# Fitting a minibinder to holo-ACP synthase

The surface in question on holo-ACP synthase from Limnobacter is built mostly of β-strands, with a few helical residues alongside. The binder is a 65-residue miniprotein with two main helices.

Target sequence: RRHSHNEGKNGDFPSSGLAASLIGPRMLRGVGCDLVSVPRIAKALEQGGARFIARILTPLECAEYERRSAQSQKRGLSFLASRFAVKEAFSKALGTGVGGDFSFQDLSVLNDEKGAPRLVYSDRLNQWVQQHSAVVKISLSDEEDMAMGMVVIDTAINN

Starting binder: MKKTREEEDQELFEKVLAFMIKEMNELFDELGIPDDEKAQKFKEALIKAMKSLIRSVIKYLRENE

Modelled complex:
């Protein structure tokens, strides 16, 4: 009946403030993808150094970048390139963004103990996510000297 | 017998596109998005963007070899 809820006939509605799976009808809010050349990221890093890293990575991500770079330059470059790609994809999926100005500093993309992506939001982005009961799924990887990011954002109806 | 540059680029394009489409479908499945007309339109738009992106990156790699 009312597609905002999944209850039977009683019309009971989940309250706001829960994860998106508990709110009525969902809508696909946006999708985005990006693909970057790892060699191009390497050149940009050579030219910009720490400033280039700081434009892409949050402080949380910088710690992980350092750890991966200590393992090898290739691991560090892959981390940097994939975070650039997925953050560009995130910006695209948001459309005009969070109030019109998504920043790469609004999103940290880390890994849990099983290696799956784990997202940490700035206060500003977290507020938007809570307001819209947003569910964000991302994919990132690298293949053939390319790094890719994909983002799918689903929200409760009323954007 | 060696492959031409064009054959190598086409193989790379197809490989990366197939991989990106697979990842897209997995993300849609994880969100439980029904395979309706709206979802298909989003997927079509995303695939078009993927093709453009892959062509752009391949061009960059070849110009900077």
């Amino acid at each position: 009946r009312r597609h905002s809820h999944n209850e039977g006939k009683n019309g009971d509605f989940p309250s706001s403030g829960l994860a998106a799976s508990l709110i009525g009808p969902r809508m696909l809010r946006g999708v985005g993808c990006d693909l970057v050349s790892v060699p191009r990221i390497a050149k940009a890093l050579e030219q910009g150094g720490a400033r280039f890293i700081a434009r892409i990575l949050t402080p949380l991500e910088c710690a992980e970048y350092e750890r991966r770079s200590a393992q090898s330059q290739k691991r560090g470059l892959s981390f940097l390139a994939s975070r650039f790609a997925v953050k560009e994809a995130f910006s695209k999926a948001l459309g005009t963004g969070v109030g019109g100005d998504f920043s790469f500093q609004d999103l940290s993309v880390l890994n849990d103990e099983k290696g799956a992506p784990r997202l940490v939001y700035s206060d500003r982005l977290n507020q938007w996510v809570q307001q819209h009961s947003a569910v964000v799924k991302i994919s990132l990887s690298d293949e053939e000297d390319m790094a890719m990011g994909m983002v799918v954002i689903d929200t409760a109806i009323n954007n | 017998m060696k492959k031409t540059r064009e054959e190598e680029d086409q193989e790379l394009f197809e490989k990366v596109l197939a991989f990106m489409i697979k990842e897209m479908n997995e993300l849609f499945d994880e969100l439980g998005i029904p395979d309706d007309e709206k979802a298909q339109k989003f997927k079509e738009a995303l695939i078009k963007a993927m093709k453009s992106l892959i062509r752009s990156v391949i061009k960059y790699l070849r110009e900077n070899e």

All structures and binding changes here are predicted by computer, not measured. Each step mutates the baseline, the best binder so far, and is compared with it. The starting binder has no reliable modelled position on the target.

## Step 1: p.Leu53Ile

Problem: The binder's Leu53, in helix 2, has no established contacts. If p.Leu53Ile were made, would predicted binding suffer?

Solution: Yes, it would, and the mutation is dropped. Isoleucine moves the side-chain branch closer to the backbone, but the binder remains unplaced, so contacts offer no explanation.

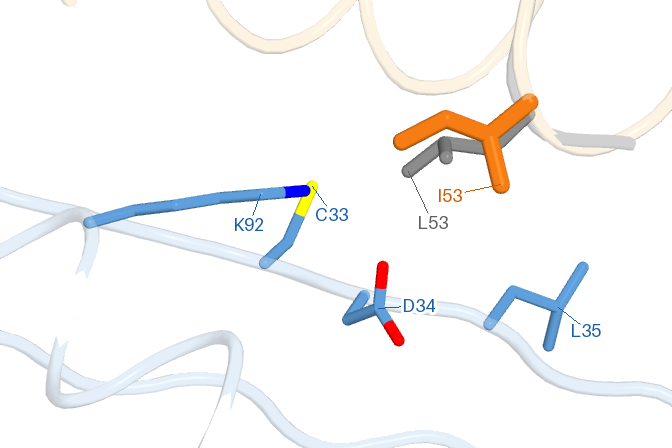
The p.Leu53Ile site with target Cys33, Asp34, Leu35 and Lys92; close-ups show the old side chain gray, the new one orange and target residues blue. Throughout, dashed lines are the polar contacts of just the one model drawn; the description keeps to bonds found in a majority of the models.

## Step 2: p.Ile54Leu

Problem: Ile54, next along binder helix 2, also lacks known partners. Does p.Ile54Leu leave predicted binding better or worse?

Solution: Worse, so Ile54 stays. The swap changes shape but not size, and yields no dependable pose to interpret.

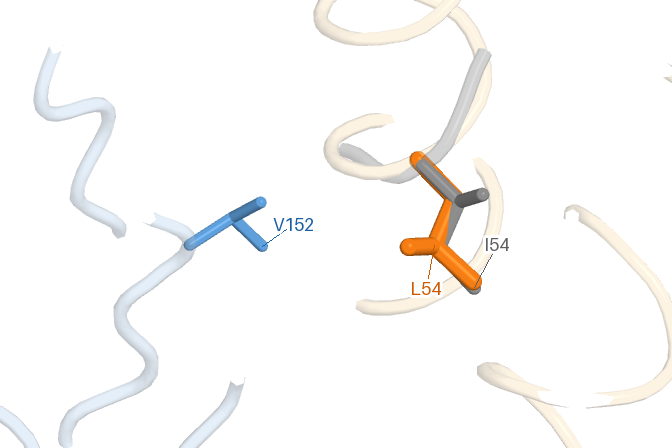
The p.Ile54Leu site with target Val152, the old binder overlaid on the new pose.

## Step 3: p.Phe28Pro

Problem: Phe28, in binder helix 1, has no assignable contacts. Could p.Phe28Pro cost the binder some predicted grip?

Solution: No, the modelled grip stays about as before, and the baseline is kept. Proline usually disrupts helices, but with neither version firmly docked there may be little to lose.

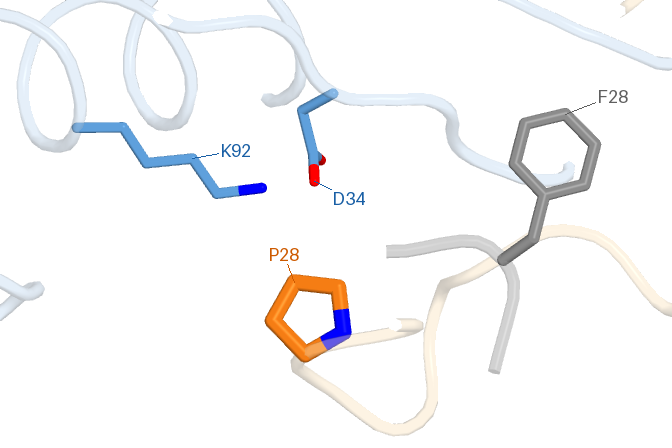
The p.Phe28Pro site with target Asp34 and Lys92, the old binder overlaid on the new pose.

## Step 4: p.Ile54Trp

Problem: The binder's Ile54 is still without defined partners. Is p.Ile54Trp likely to hurt the interaction?

Solution: Yes, it is predicted to hurt, and is discarded. The large indole ring brings no settled binding mode, leaving the cause unclear.

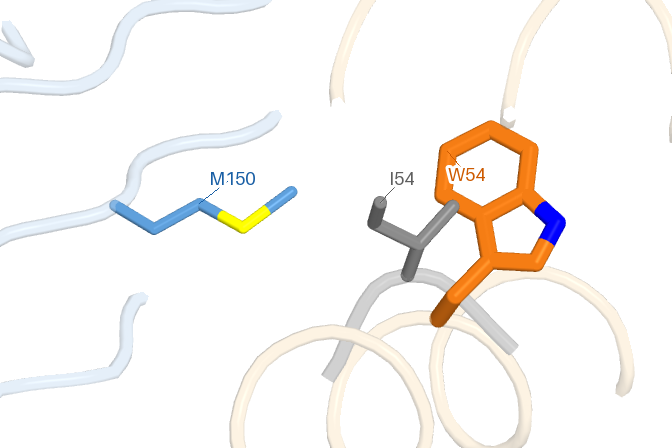
The p.Ile54Trp site with target Met150, the old binder overlaid on the new pose.

## Step 5: p.Glu23Val

Problem: Glu23 is an acidic residue in binder helix 1, with no established contacts. Report the expected outcome of p.Glu23Val.

Solution: Likely impaired, so the baseline stands. Trading the charge for a small hydrophobic group leaves the binder's position uncertain.

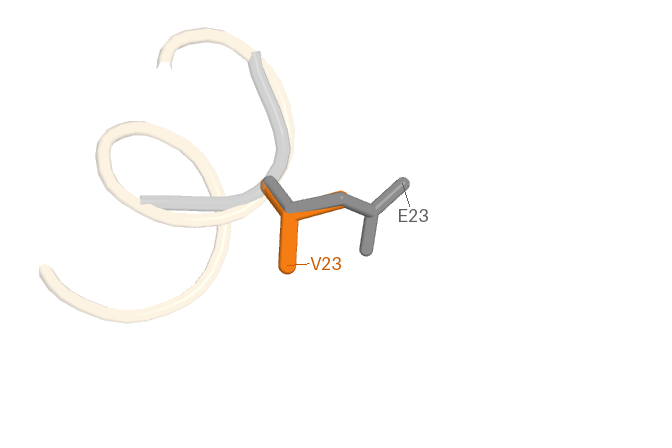
The p.Glu23Val site, the old binder overlaid on the new pose, with no target residue near enough to draw.

## Step 6: p.Leu27Tyr

Problem: Leu27, a turn further along binder helix 1, has no known partners. If p.Leu27Tyr were made, would predicted binding suffer?

Solution: Yes, it would, and Leu27 stays. Tyrosine adds a ring and a hydroxyl, but no trustworthy pose shows what they do.

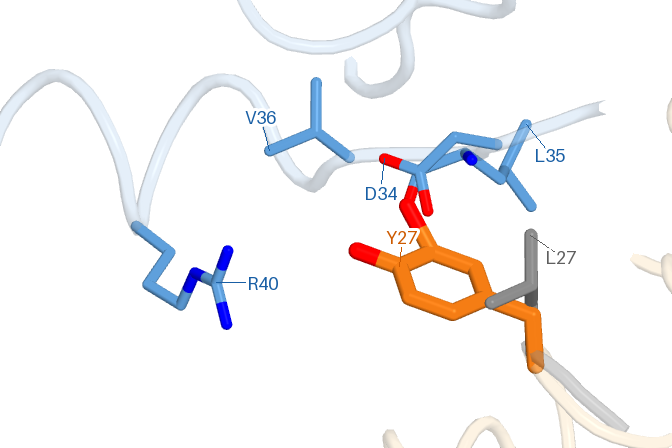
The p.Leu27Tyr site with target Asp34, Leu35, Val36 and Arg40, the old binder overlaid on the new pose.

## Step 7: p.Glu23Ile

Problem: The binder's Glu23 still has no defined contacts. Does p.Glu23Ile leave predicted binding better or worse?

Solution: Worse, and it is set aside. As with valine, a purely hydrophobic side chain here fails to settle the binder.

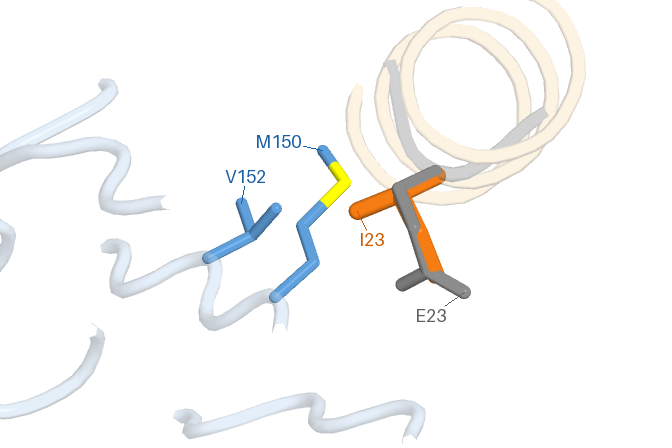
The p.Glu23Ile site with target Met150 and Val152, the old binder overlaid on the new pose.

## Step 8: p.Glu23Thr

Problem: Starting again from the binder's unplaced Glu23, could p.Glu23Thr cost some predicted grip?

Solution: No, the modelled grip tightens greatly, and this becomes the baseline. The binder now docks convincingly, with Thr23 against target Met150. A small, uncharged residue plausibly suits that methionine better than glutamate does. Yet similarly shaped valine fails, so the hydroxyl may matter, though the contacts do not show how.

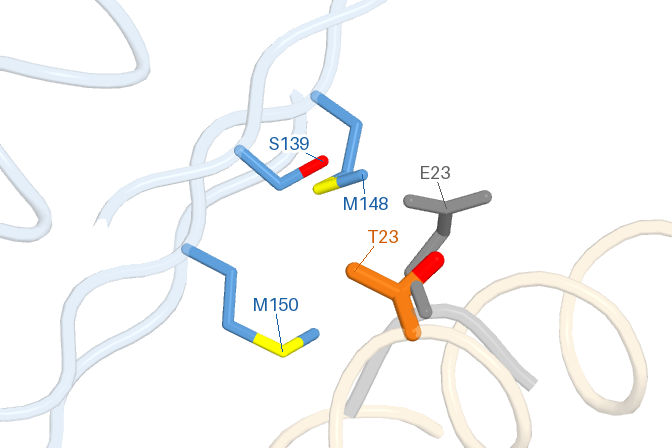
The p.Glu23Thr site with target Ser139, Met148 and Met150.

## Step 9: p.Leu53Gln

Problem: The binder's Leu53 now rests on target Cys33 and Asp34. Is p.Leu53Gln likely to hurt the interaction?

Solution: No, it is predicted to help, and joins Thr23 in the baseline. Gln53 keeps that packing and hydrogen-bonds to the backbone of target Cys33 and Leu35. Its amide probably satisfies exposed backbone groups on the strand, which neither leucine nor isoleucine can do.

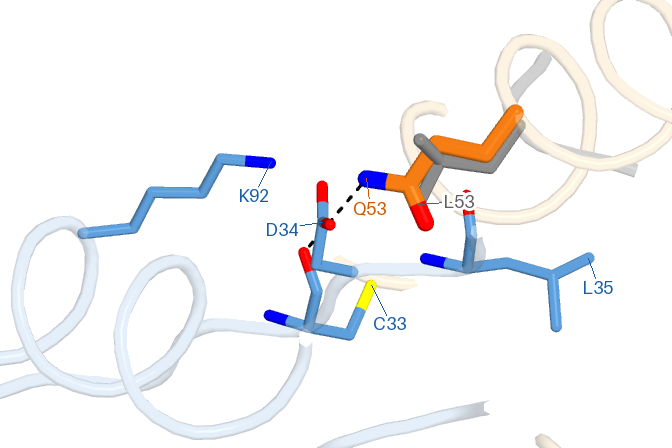
The p.Leu53Gln site with target Cys33, Asp34, Leu35 and Lys92.

## Step 10: p.Leu61Lys

Problem: Leu61, late in binder helix 2, touches target Pro39 and Asp145. Report the expected outcome of p.Leu61Lys.

Solution: Likely improved, and it is carried forward. Lys61 makes no persistent target contact, so the contacts do not explain the gain. A charged residue may simply suit this exposed spot near an acidic target residue better than leucine.

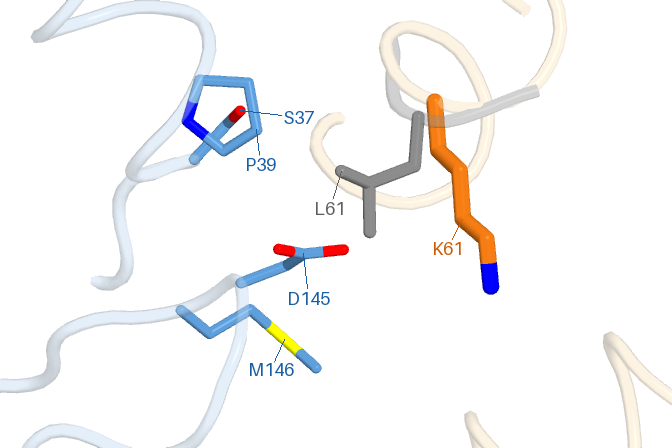
The p.Leu61Lys site with target Ser37, Pro39, Asp145 and Met146.

## Step 11: p.Phe28Asp

Problem: The binder's Phe28 now lies against the target's Leu28, Val31 and Val152. If p.Phe28Asp were made, would predicted binding suffer?

Solution: Yes, severely, and Phe28 stays. The binder no longer docks reliably, probably because a short, charged side chain cannot cover this hydrophobic patch. Proline's neutral result in step 3 comes from a binder with no such interface to lose.

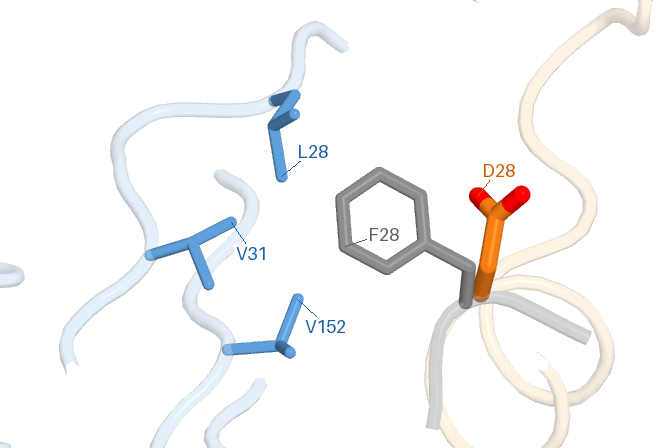
The p.Phe28Asp site with target Leu28, Val31 and Val152.

## Step 12: p.Leu46Phe

Problem: Leu46, in binder helix 2, sits on target Val31, Gly32 and Cys33. Does p.Leu46Phe leave predicted binding better or worse?

Solution: Worse, so it is dropped. Phe46 keeps those partners and reaches target Met150. Binder Glu30 gains a hydrogen bond to target His5, while binder Tyr60 leaves target Pro39. The rigid ring may shift the helix, outweighing the added contacts.

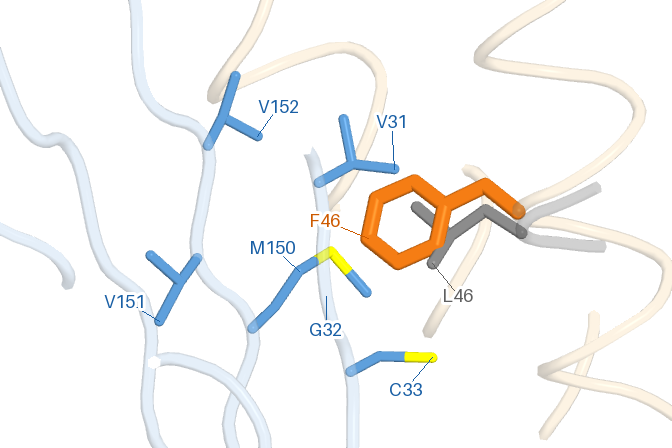
The p.Leu46Phe site with target Val31, Gly32, Cys33, Met150, Val151 and Val152.

## Step 13: p.Ile33Met

Problem: Ile33, in the loop between the binder's helices, touches target Leu28. Could p.Ile33Met cost some predicted grip?

Solution: Yes, the modelled grip loosens, and Ile33 stays. Met33 touches the same residue, so contacts reveal no cause. The stiffer isoleucine may hold the loop better.

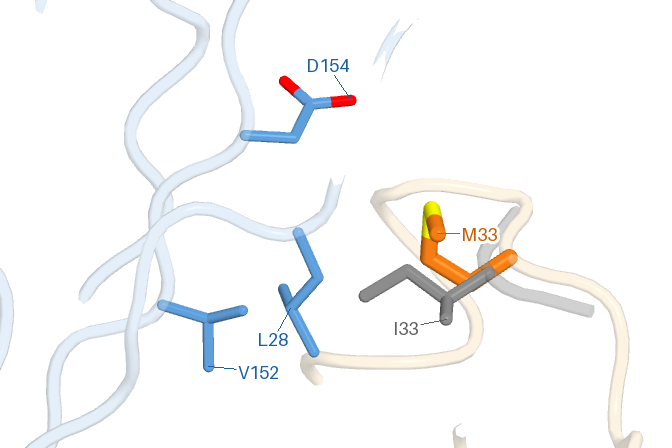
The p.Ile33Met site with target Leu28, Val152 and Asp154.

## Step 14: p.Tyr60His

Problem: Tyr60, in binder helix 2, covers target Ser37, Pro39 and Arg40. Is p.Tyr60His likely to hurt the interaction?

Solution: Yes, it is predicted to hurt, and is discarded. His60 retains only target Arg40. The smaller ring probably cannot span the start of this target helix.

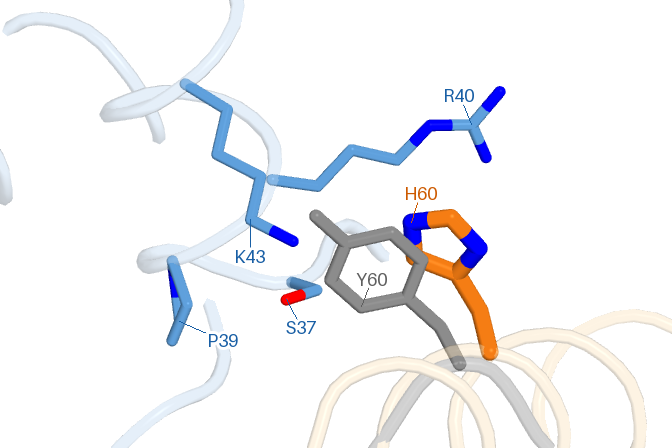
The p.Tyr60His site with target Ser37, Pro39, Arg40 and Lys43.

## Step 15: p.Met50Gln

Problem: Met50, in binder helix 2, only grazes target Cys33 and Met150. Report the expected outcome of p.Met50Gln.

Solution: Likely much impaired, so Met50 stays. Gln50 packs against target Cys33. Binder Gln53 loses its packing and backbone hydrogen bond there, instead bonding to target Asp34 and resting on target Leu35. Binder Val57 also leaves target Val36. A polar amide in these hydrophobic surroundings seems to displace Gln53.

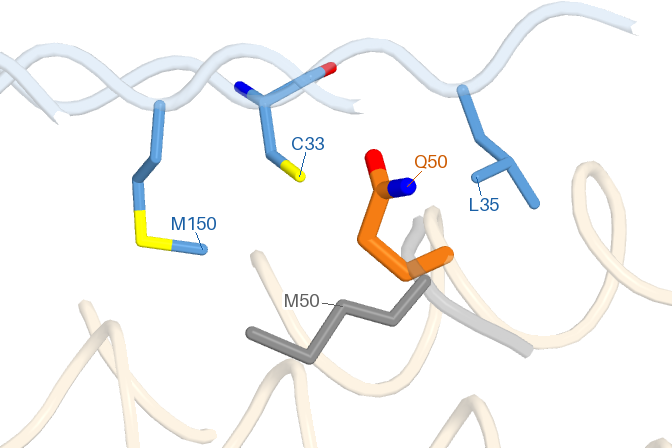
The p.Met50Gln site with target Cys33, Leu35 and Met150.

## Step 16: p.Met24Phe

Problem: Met24, in binder helix 1, rests on target Met150. If p.Met24Phe were made, would predicted binding suffer?

Solution: Yes, it would, and the baseline stands. Phe24 adds target Val31 and Val152, and binder Leu12 meets target Glu144, but binder Leu46 loses target Gly32. The ring may crowd a space that methionine fills comfortably.

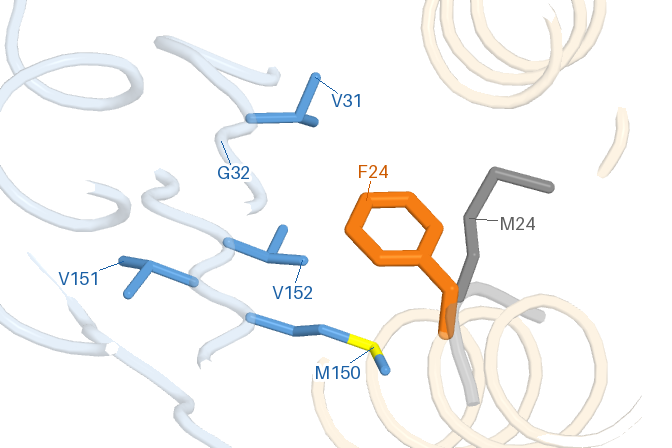
The p.Met24Phe site with target Val31, Gly32, Met150, Val151 and Val152.

## Step 17: p.Leu46Met

Problem: The binder's Leu46 still lies on target Val31, Gly32 and Cys33. Does p.Leu46Met leave predicted binding better or worse?

Solution: Neither; it looks about equal, and Leu46 is retained. Met46 keeps target Val31 and Cys33 and trades Gly32 for Met150. A flexible chain apparently adapts where phenylalanine's ring does not.

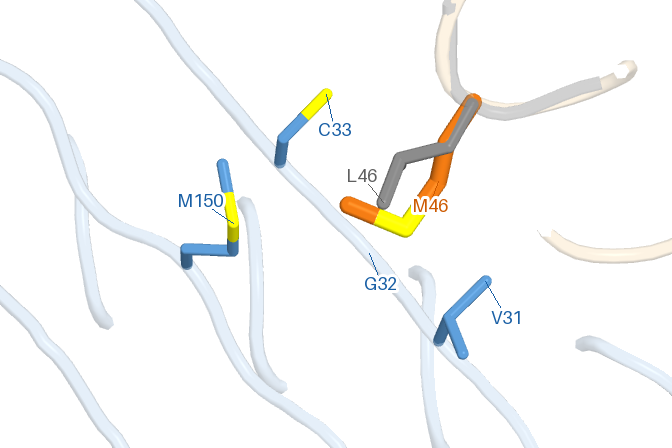
The p.Leu46Met site with target Val31, Gly32, Cys33 and Met150.

## Step 18: p.Gln53Leu

Problem: The binder's Gln53 packs against target Cys33 and Asp34 and hydrogen-bonds to the backbone of Cys33 and Leu35. Could p.Gln53Leu cost some predicted grip?

Solution: Yes, the modelled grip loosens sharply, so Gln53 stays. Leu53 keeps the packing and binder Met20 gains target Met150, but the hydrogen bonds vanish. Together with step 9, this suggests that they are what makes glutamine valuable.

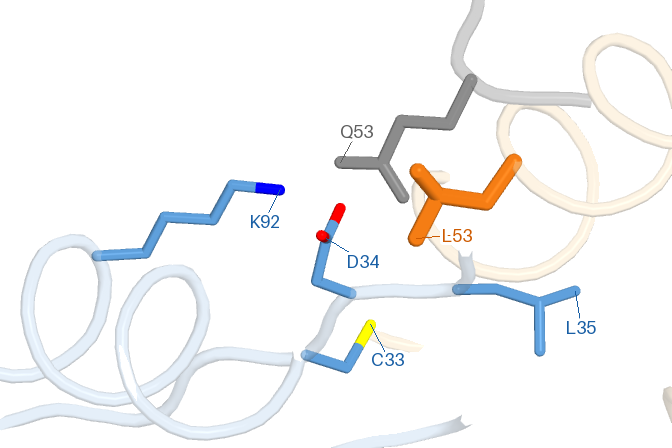
The p.Gln53Leu site with target Cys33, Asp34, Leu35 and Lys92.

## Step 19: p.Glu30Trp

Problem: Glu30, in binder helix 1, just brushes target Lys137. Is p.Glu30Trp likely to hurt the interaction?

Solution: Yes, it is predicted to hurt badly, and is dropped. Trp30 does lie against that lysine, but the closer contact may not repay the loss of a nearby negative charge.

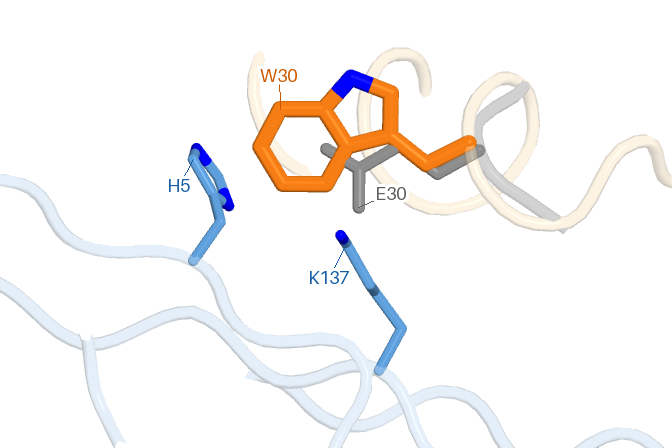
The p.Glu30Trp site with target His5 and Lys137.

## The resulting design

The best design is p.Glu23Thr + p.Leu53Gln + p.Leu61Lys. It has a confidently modelled interface and is predicted to bind far better than the starting binder.

Final binder: MKKTREEEDQELFEKVLAFMIKTMNELFDELGIPDDEKAQKFKEALIKAMKSQIRSVIKYKRENE

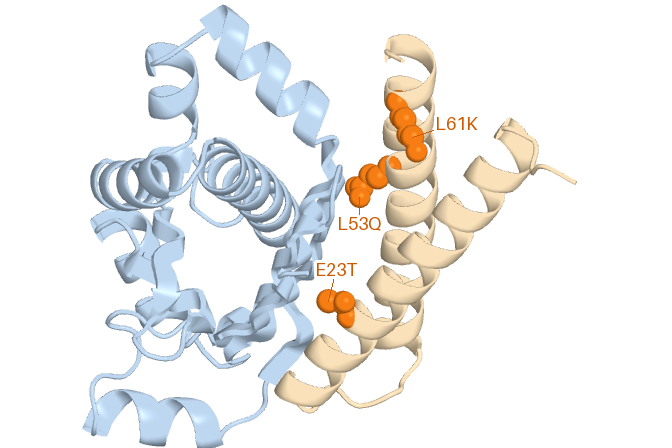
The whole final complex, with the target pale blue, the binder pale orange and the side chains that differ from the start as orange spheres.

## What this target wants

The predictions favor hydrophobic cover across the target's strands. In binder helix 1, Val16, Phe19, Met20, Thr23 and Met24 together cover target Met146, Met148 and Met150, while Leu27, Phe28 and Leu31 surround target Val152. Binder Ile33 and Phe42 meet target Leu28, and Leu46, Ile54 and Val57 follow the target strand from Val31 to Val36. Several of these positions are never varied, so their roles rest on modelled contacts alone.

The favored polar residues are specific: threonine at binder position 23, glutamine at 53 to hydrogen-bond with the target backbone, lysine at 61, and glutamate at 30 near target Lys137. Tyrosine at binder position 60 suits target Ser37, Pro39 and Arg40, and position 46 accepts leucine or methionine.

In the binder, the predictions disfavor aspartate at 28, glutamine at 50, leucine at 53, methionine at 33, histidine at 60, and bulky rings at 24, 30 or 46. Extra contacts alone do not ensure better predicted binding, and even a residue that hardly touches the target can be costly to replace.